# Mutating a helical minibinder against a Sphingobacteriales cupin

The site on this cupin domain-containing protein from Sphingobacteriales poses a mixed chemical problem. Aliphatic and aromatic side chains lie among lysines, an arginine and exposed loop backbone, so a binder must cover nonpolar surface while leaving polar groups with partners or access to water. All structures and binding outcomes here are computed predictions, unsupported by affinity measurements.

Target sequence: MISTRNFKQQGPSESREIKGVRTSVILSTECSGGNLTIIEEEVNVGAGSPPHICNGEDKVILVTNGNFMLFADGKKYEAAKGANIYIPHGTIHSIKNVGTQTGILLVTLTPGGQKSLLKPQSQTVKVFGKNTAAVQDVAKKYNVVFE

Starting minibinder, 68 residues in three helices: SDEELIEYLAEEFERRIENDPNVKTIADPINIMIDVLEEYEDQMSDEVFNRTVAEFDEILEDWALYLQ

Each design is built from and compared with the working design, the best so far. Mutations always belong to the binder, and target residues are identified as such.

## I34A/L37F/N50A

I34A/L37F/N50A is predicted to be harmful. In helix 2, I34 lies against target V125, K126, F128 and F146, of which alanine reaches only F146. F37 trades target F128 for V135, binder E38 also leaves F128, and A50 gives up only a marginal contact. Uncovering that aromatic ring plausibly costs more than binder I30 gains at target A139 and F146.

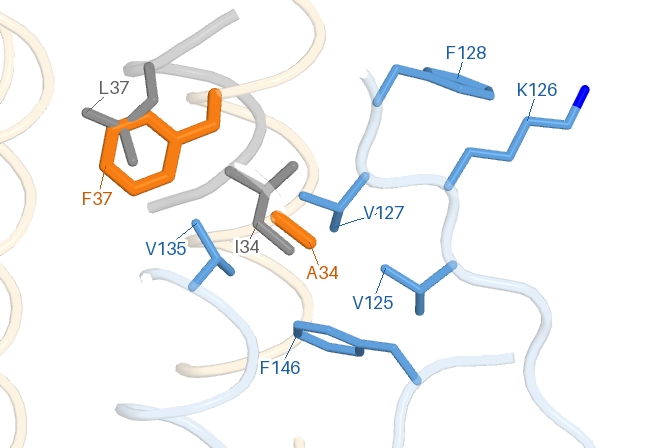
I34A and L37F near target V125, F128, V135 and F146, with old side chains gray, new ones orange and target residues blue. Only one of the repeated predictions is pictured each time, with dashes for its possible hydrogen bonds; some don't hold up in repeat predictions, and the text doesn't count them.

## E14M/D62Q/L65E

E14M/D62Q/L65E is predicted to be very harmful, leaving no reliable model of the complex. Binder E14 and D62 both form salt bridges with target R16, which neutral replacements cannot do. L65E also puts a charge where leucine covers target T23 and V25. Either change in chemistry could be responsible.

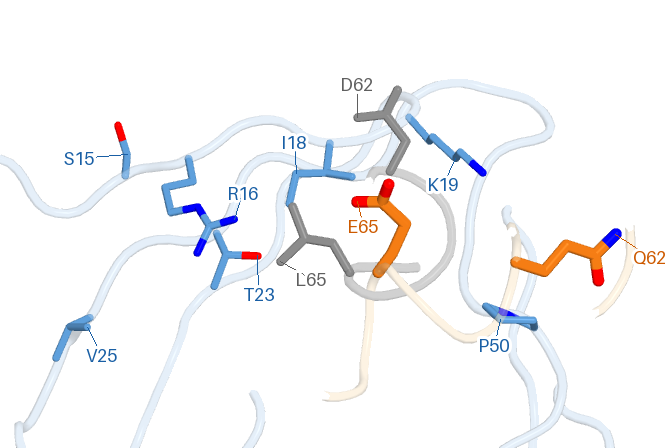
L65E and D62Q near target R16, T23 and V25.

## K24R/W63I

K24R/W63I is predicted to be helpful and becomes the working design. I63 keeps the tryptophan's contact with target I18, while R24, in a loop, grazes target P50 and P51. Binder I17 and E18 gain hydrogen bonds to target K19, although binder M33 and A64 lose packing. The smaller residue at 63 may let helix 1 approach the target loop, but neither mutation is tested alone.

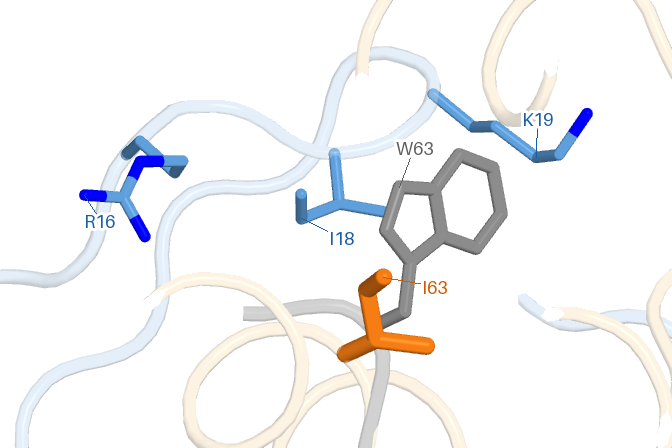
W63I beside target R16, I18 and K19.

## E14K/I34K/L60V/Q68D

For E14K/I34K/L60V/Q68D, the predicted effect is very harmful, and the binder's placement becomes uncertain. Lysines replace both the acid facing target R16 and the isoleucine on target V125 and F128, inviting repulsion and charge burial. The other mutations shorten side chains that reach target Y142 and L109. Their separate costs are unknown.

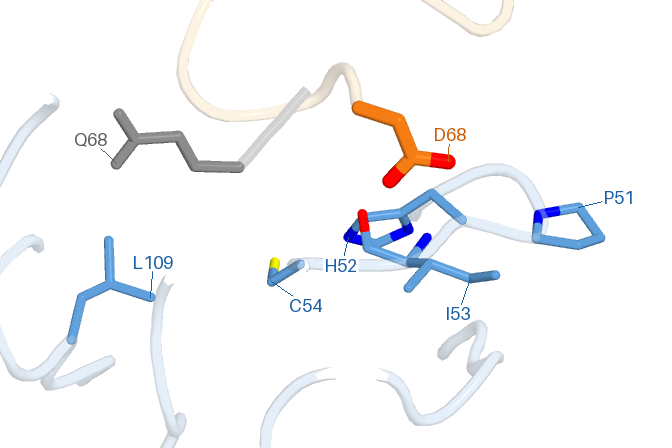
Q68D, laid onto the earlier design's pose, near target H52 and L109.

## I17V/V53I

I17V/V53I is predicted to be harmful, despite its conservative chemistry. V17 retains the backbone hydrogen bond to target K19, and I53 still sits on target A134 and V135. Further along helix 3, D57 loses its packing on target K141 and its hydrogen bond to target Y142, so the cost may be indirect.

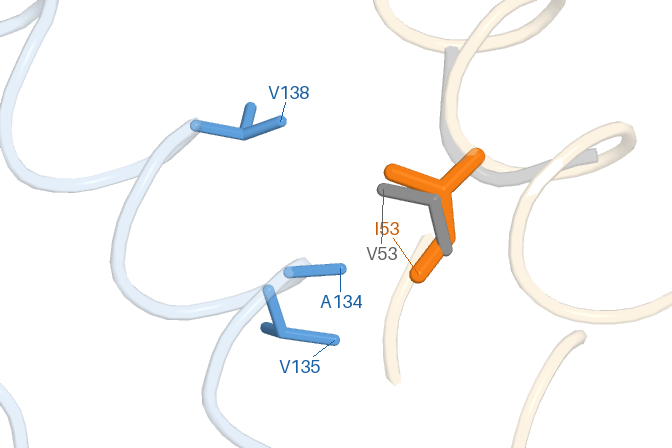
V53I facing target A134, V135 and V138.

## D35Y/D62H

The pair D35Y/D62H is also predicted to be harmful. Y35 forfeits the salt bridge to target K126 and finds no lasting partner. H62 still touches target R16 but loses the aspartate's salt bridge, its hydrogen bond to that residue's backbone and its packing on target S15 and I18. Rings appear to be poor substitutes for carboxylates beside these basic residues.

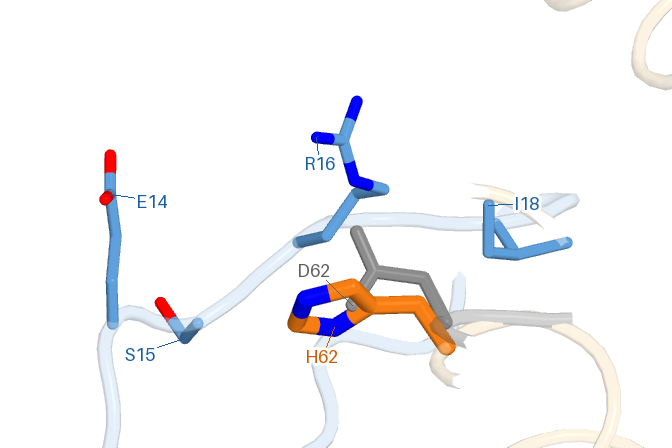
D62H among target S15, R16 and I18.

## A27E/D28S/E41V/Y66L

A27E/D28S/E41V/Y66L is predicted to be very harmful, with no dependable binding mode. Binder D28 and E41 have little contact to lose. A27, however, sits against target Q123, where glutamate may be too large. Y66 fits among target I18, K19, V21 and P50 and hydrogen-bonds to the target's G48 backbone, which a leucine side chain cannot do.

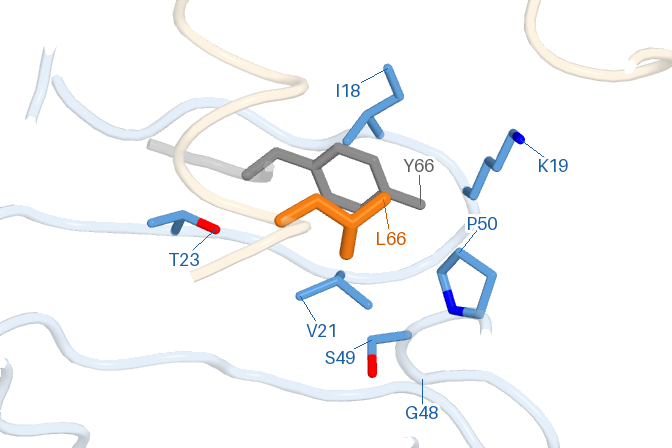
Y66L near target I18, V21, G48 and P50.

## R16E/R24I/E38I/D57E

Together, R16E/R24I/E38I/D57E are predicted to be harmful. Binder position 16 stays clear of the target, while I24 gains packing on target P50 and I38 on target K126. The longer E57 preserves the salt bridge to target K141 but loses the hydrogen bond to target Y142. Binder T25, I30 and N31 also shed contacts with target Q123 or V125, and the added nonpolar packing apparently does not compensate.

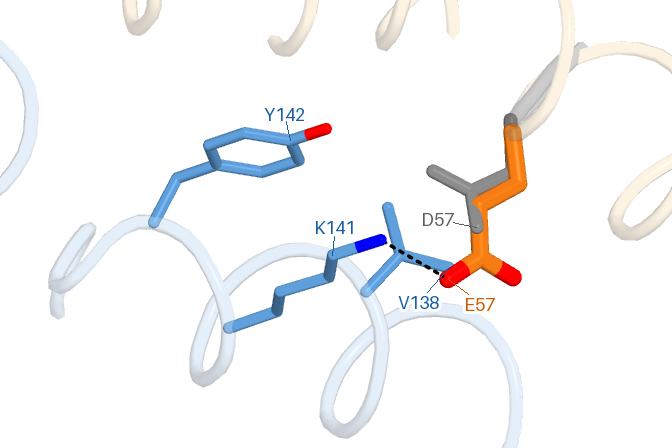
D57E beside target V138, K141 and Y142.

## I30A/I34V/F49W/L60M

I30A/I34V/F49W/L60M is predicted to be very harmful. W49 keeps the phenylalanine's contacts and adds a hydrogen bond to target T132, and M60 stays on target Y142. In helix 2, however, A30 no longer reaches target V125 or Y142, and V34 exchanges target V125 for F146. Shortening both isoleucines probably leaves this hydrophobic patch underfilled.

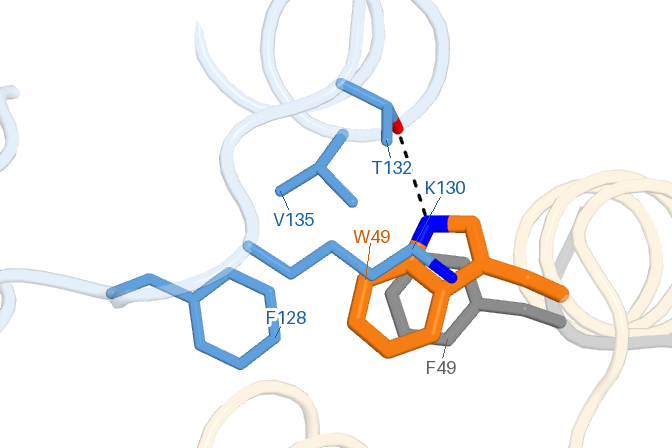
F49W against target F128, K130, T132 and V135.

## V53T/D62L

The prediction for V53T/D62L is very harmful, and the complex cannot be modelled with confidence. T53 brings a hydroxyl to the nonpolar target A134 and V135, whereas L62 removes the charge and hydrogen-bond acceptors that engage target R16. Each plausibly mismatches its surroundings.

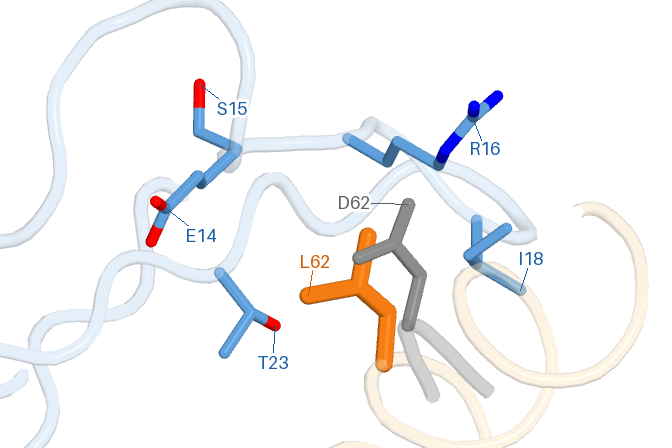
D62L near target S15, R16 and I18.

## E18Q/M44L/I59V

E18Q/M44L/I59V is predicted to be helpful, and all three mutations are carried forward. Q18 keeps the hydrogen bonds to target K19, adds one to the target's E17 backbone and moves its packing from target K19 to I18. Unlike a carboxylate, its amide can donate to a backbone carbonyl, a possible source of the gain. L44 only brushes target K130, and V59 remains on target R16.

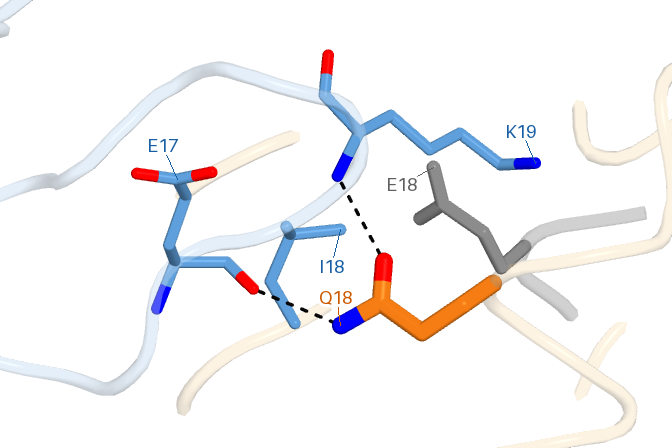
E18Q alongside target E17, I18 and K19.

## Q18E/I26V/D62P

Q18E/I26V/D62P is predicted to be very harmful and yields no trustworthy pose. It withdraws the amide at 18 and trims the side chain resting on target Y142. Proline at 62 eliminates the salt bridge to target R16 and may distort helix 3. Because earlier working designs accommodate E18, D62P is the stronger suspect.

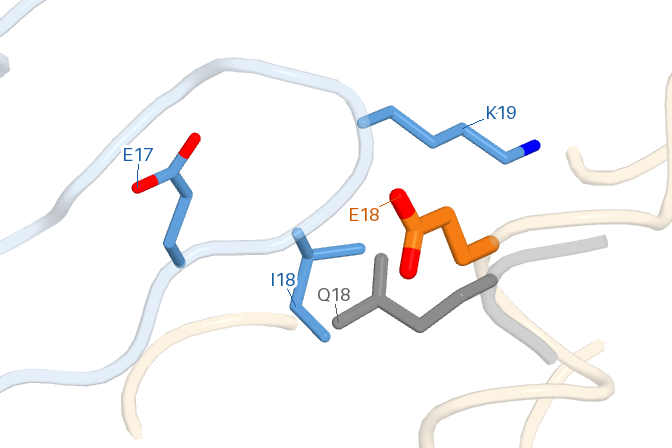
Q18E next to target E17, I18 and K19.

## V59I/Y66L

V59I/Y66L is likewise predicted to be very harmful. I59, the original residue, packs on target R16 as valine does. L66 retains target I18 and V21 but loses K19, P50 and the hydrogen bond to the target's G48 backbone. This points to the tyrosine, whose ring and hydroxyl together seem suited to bridging the two target loops.

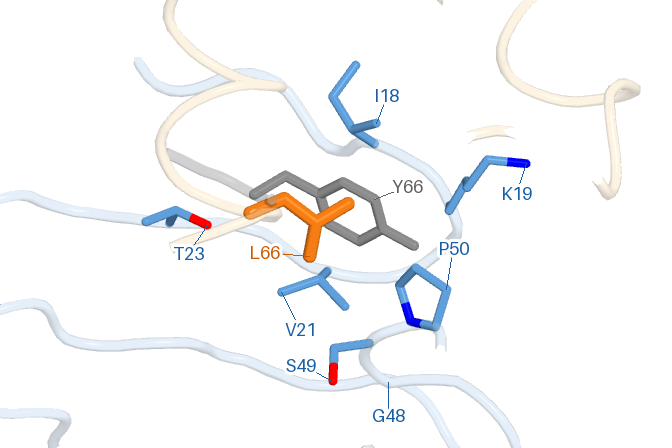
Y66L among target I18, K19, V21, G48 and P50.

## I17V/E41K/D46P/V53I

I17V/E41K/D46P/V53I is predicted to be helpful and becomes the working design. V17 keeps its backbone hydrogen bond, but K41 drifts out of contact, P46 gives up a salt bridge to target K130, and I53 touches target A134 without V135. Binder R24 gains packing on target P50. These contacts do not explain the improvement, though proline may stabilize the start of helix 3. I17V/V53I was unfavorable earlier, so its accompanying mutations or the changed background appear to matter.

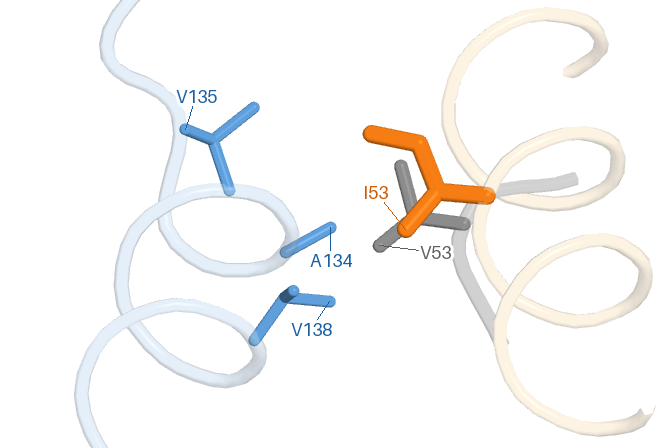
V53I near target A134, V135 and V138.

## A27K/L44D

A27K/L44D is predicted to be very harmful. D44 barely reaches target K130, just as leucine does. K27 adds contact with target V144, and some packing appears elsewhere, but binder T25 loses target Q123 and binder I30 loses target V125. A long side chain at 27 may displace the start of helix 2, consistent with the design containing A27E.

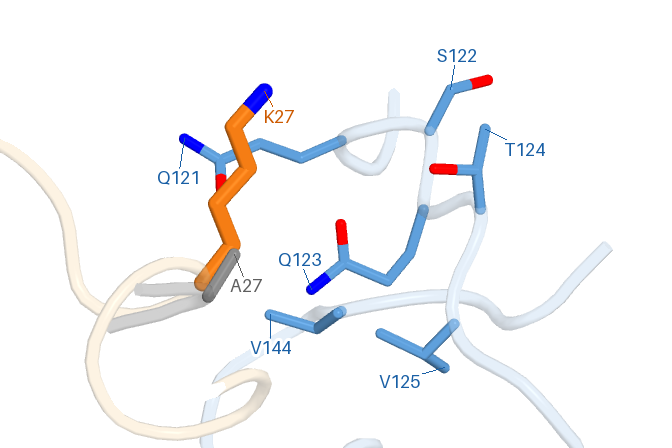
A27K near target Q123, V125 and V144.

## F49Y/I63N/L67K

The combination F49Y/I63N/L67K is predicted to be very harmful, with no well-defined complex. It adds a hydroxyl to the ring packed between target F128 and V135, places an amide against target I18, and introduces a charge at the edge of target P50 and H52. All three raise polarity and may make burial more costly.

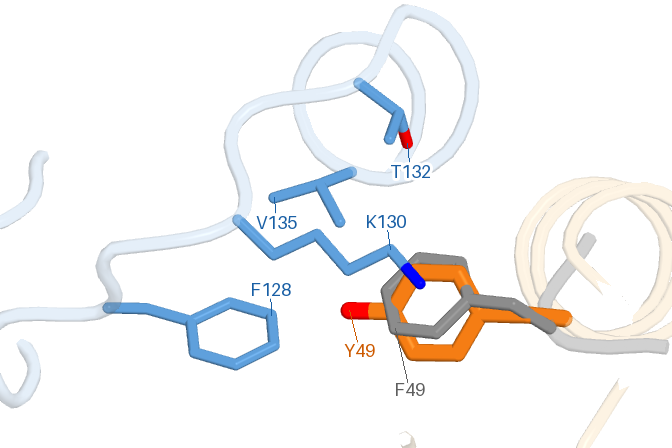
F49Y, laid onto the earlier design's pose, near target F128, K130, T132 and V135.

## N31W/I34E/D62S/L65S

N31W/I34E/D62S/L65S is predicted to be very harmful, leaving the binder's position unresolved. A bulky indole replaces the asparagine that hydrogen-bonds to the target's K126 backbone, and glutamate faces hydrophobic target V125, F128 and F146. The serines can reproduce neither the salt bridge to target R16 nor the coverage of target T23 and V25. No single cause can be assigned.

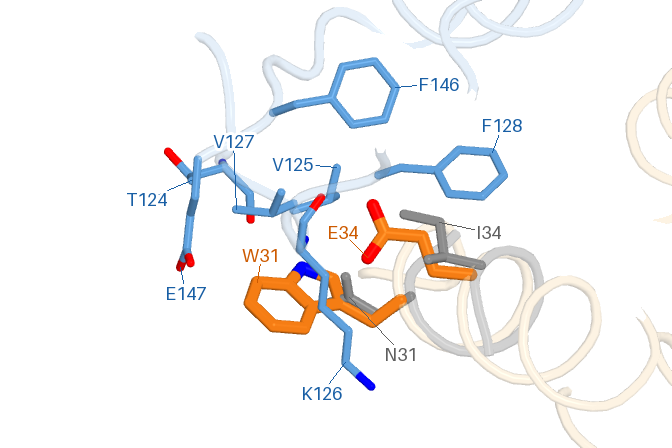
I34E and N31W, laid onto the earlier design's pose, near target V125, K126, F128 and F146.

## V23A/L44M

Although chemically mild, V23A/L44M is predicted to be very harmful and gives no credible pose. M44 restores the starting residue at a peripheral position. Binder V23 packs on target K19 and may also support its own loop, but losing this small contact does not readily explain so large an effect.

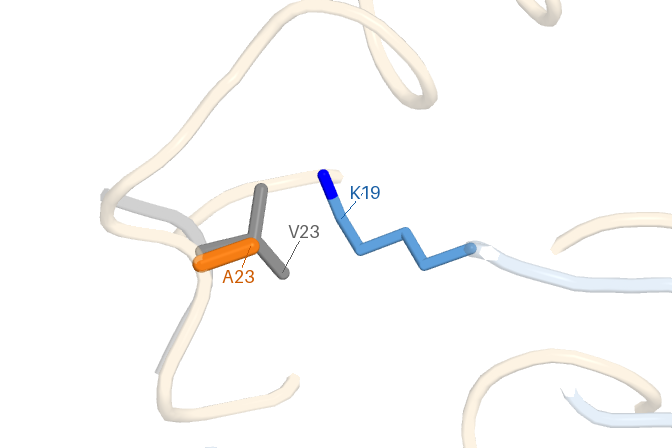
V23A, laid onto the earlier design's pose, beside target K19.

## D35W/V59W

D35W/V59W is predicted to be very harmful, again without a reliable complex. W35 removes the carboxylate paired with target K126. W59 puts a large ring against target R16, where valine and isoleucine both fit, and may crowd that loop.

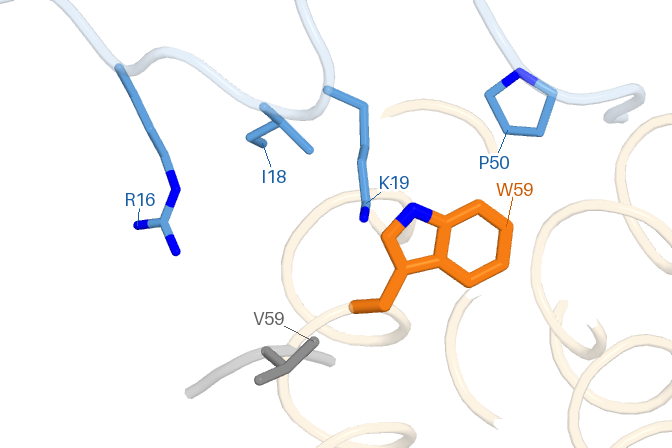
V59W near target R16, I18 and K19.

## The resulting design

The best design carries I17V/E18Q/K24R/E41K/M44L/D46P/V53I/I59V/W63I. It is predicted to bind far better than the start, with a confidently modelled interface.

Final sequence: SDEELIEYLAEEFERRVQNDPNVRTIADPINIMIDVLEEYKDQLSPEVFNRTIAEFDEVLEDIALYLQ

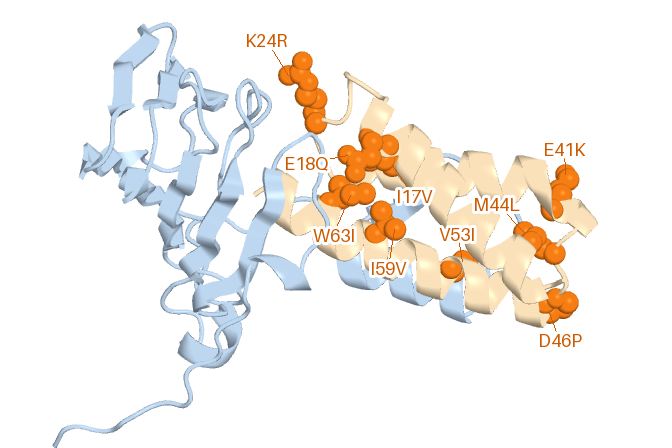
The final complex, with the target pale blue, the binder pale orange and side chains that differ from the start as orange spheres.

## What the target asks of a binder

Because mutations arrive in groups, preferences at single positions remain inferences. The predictions favor full-sized hydrophobic side chains over target V125, F128, Y142 and F146, supplied by binder I30, I34, L37 and F49. They also favor nonpolar I63 on target I18, L65 on target T23 and V25, and a tyrosine at 66 that reaches the target's G48 backbone.

Around this packing, the predictions favor carboxylates at binder 14 and 62 for target R16, at 35 for target K126, and at 57 for target K141. Every design that replaces D62 fares worse, whereas the salt bridge to target K130 appears dispensable. Amides at binder 18 and 31 suit the exposed target backbone.

The predictions disfavor shortened or polar residues on the hydrophobic patches, loss of the central acidic residues, and bulky side chains at binder 27 or 59.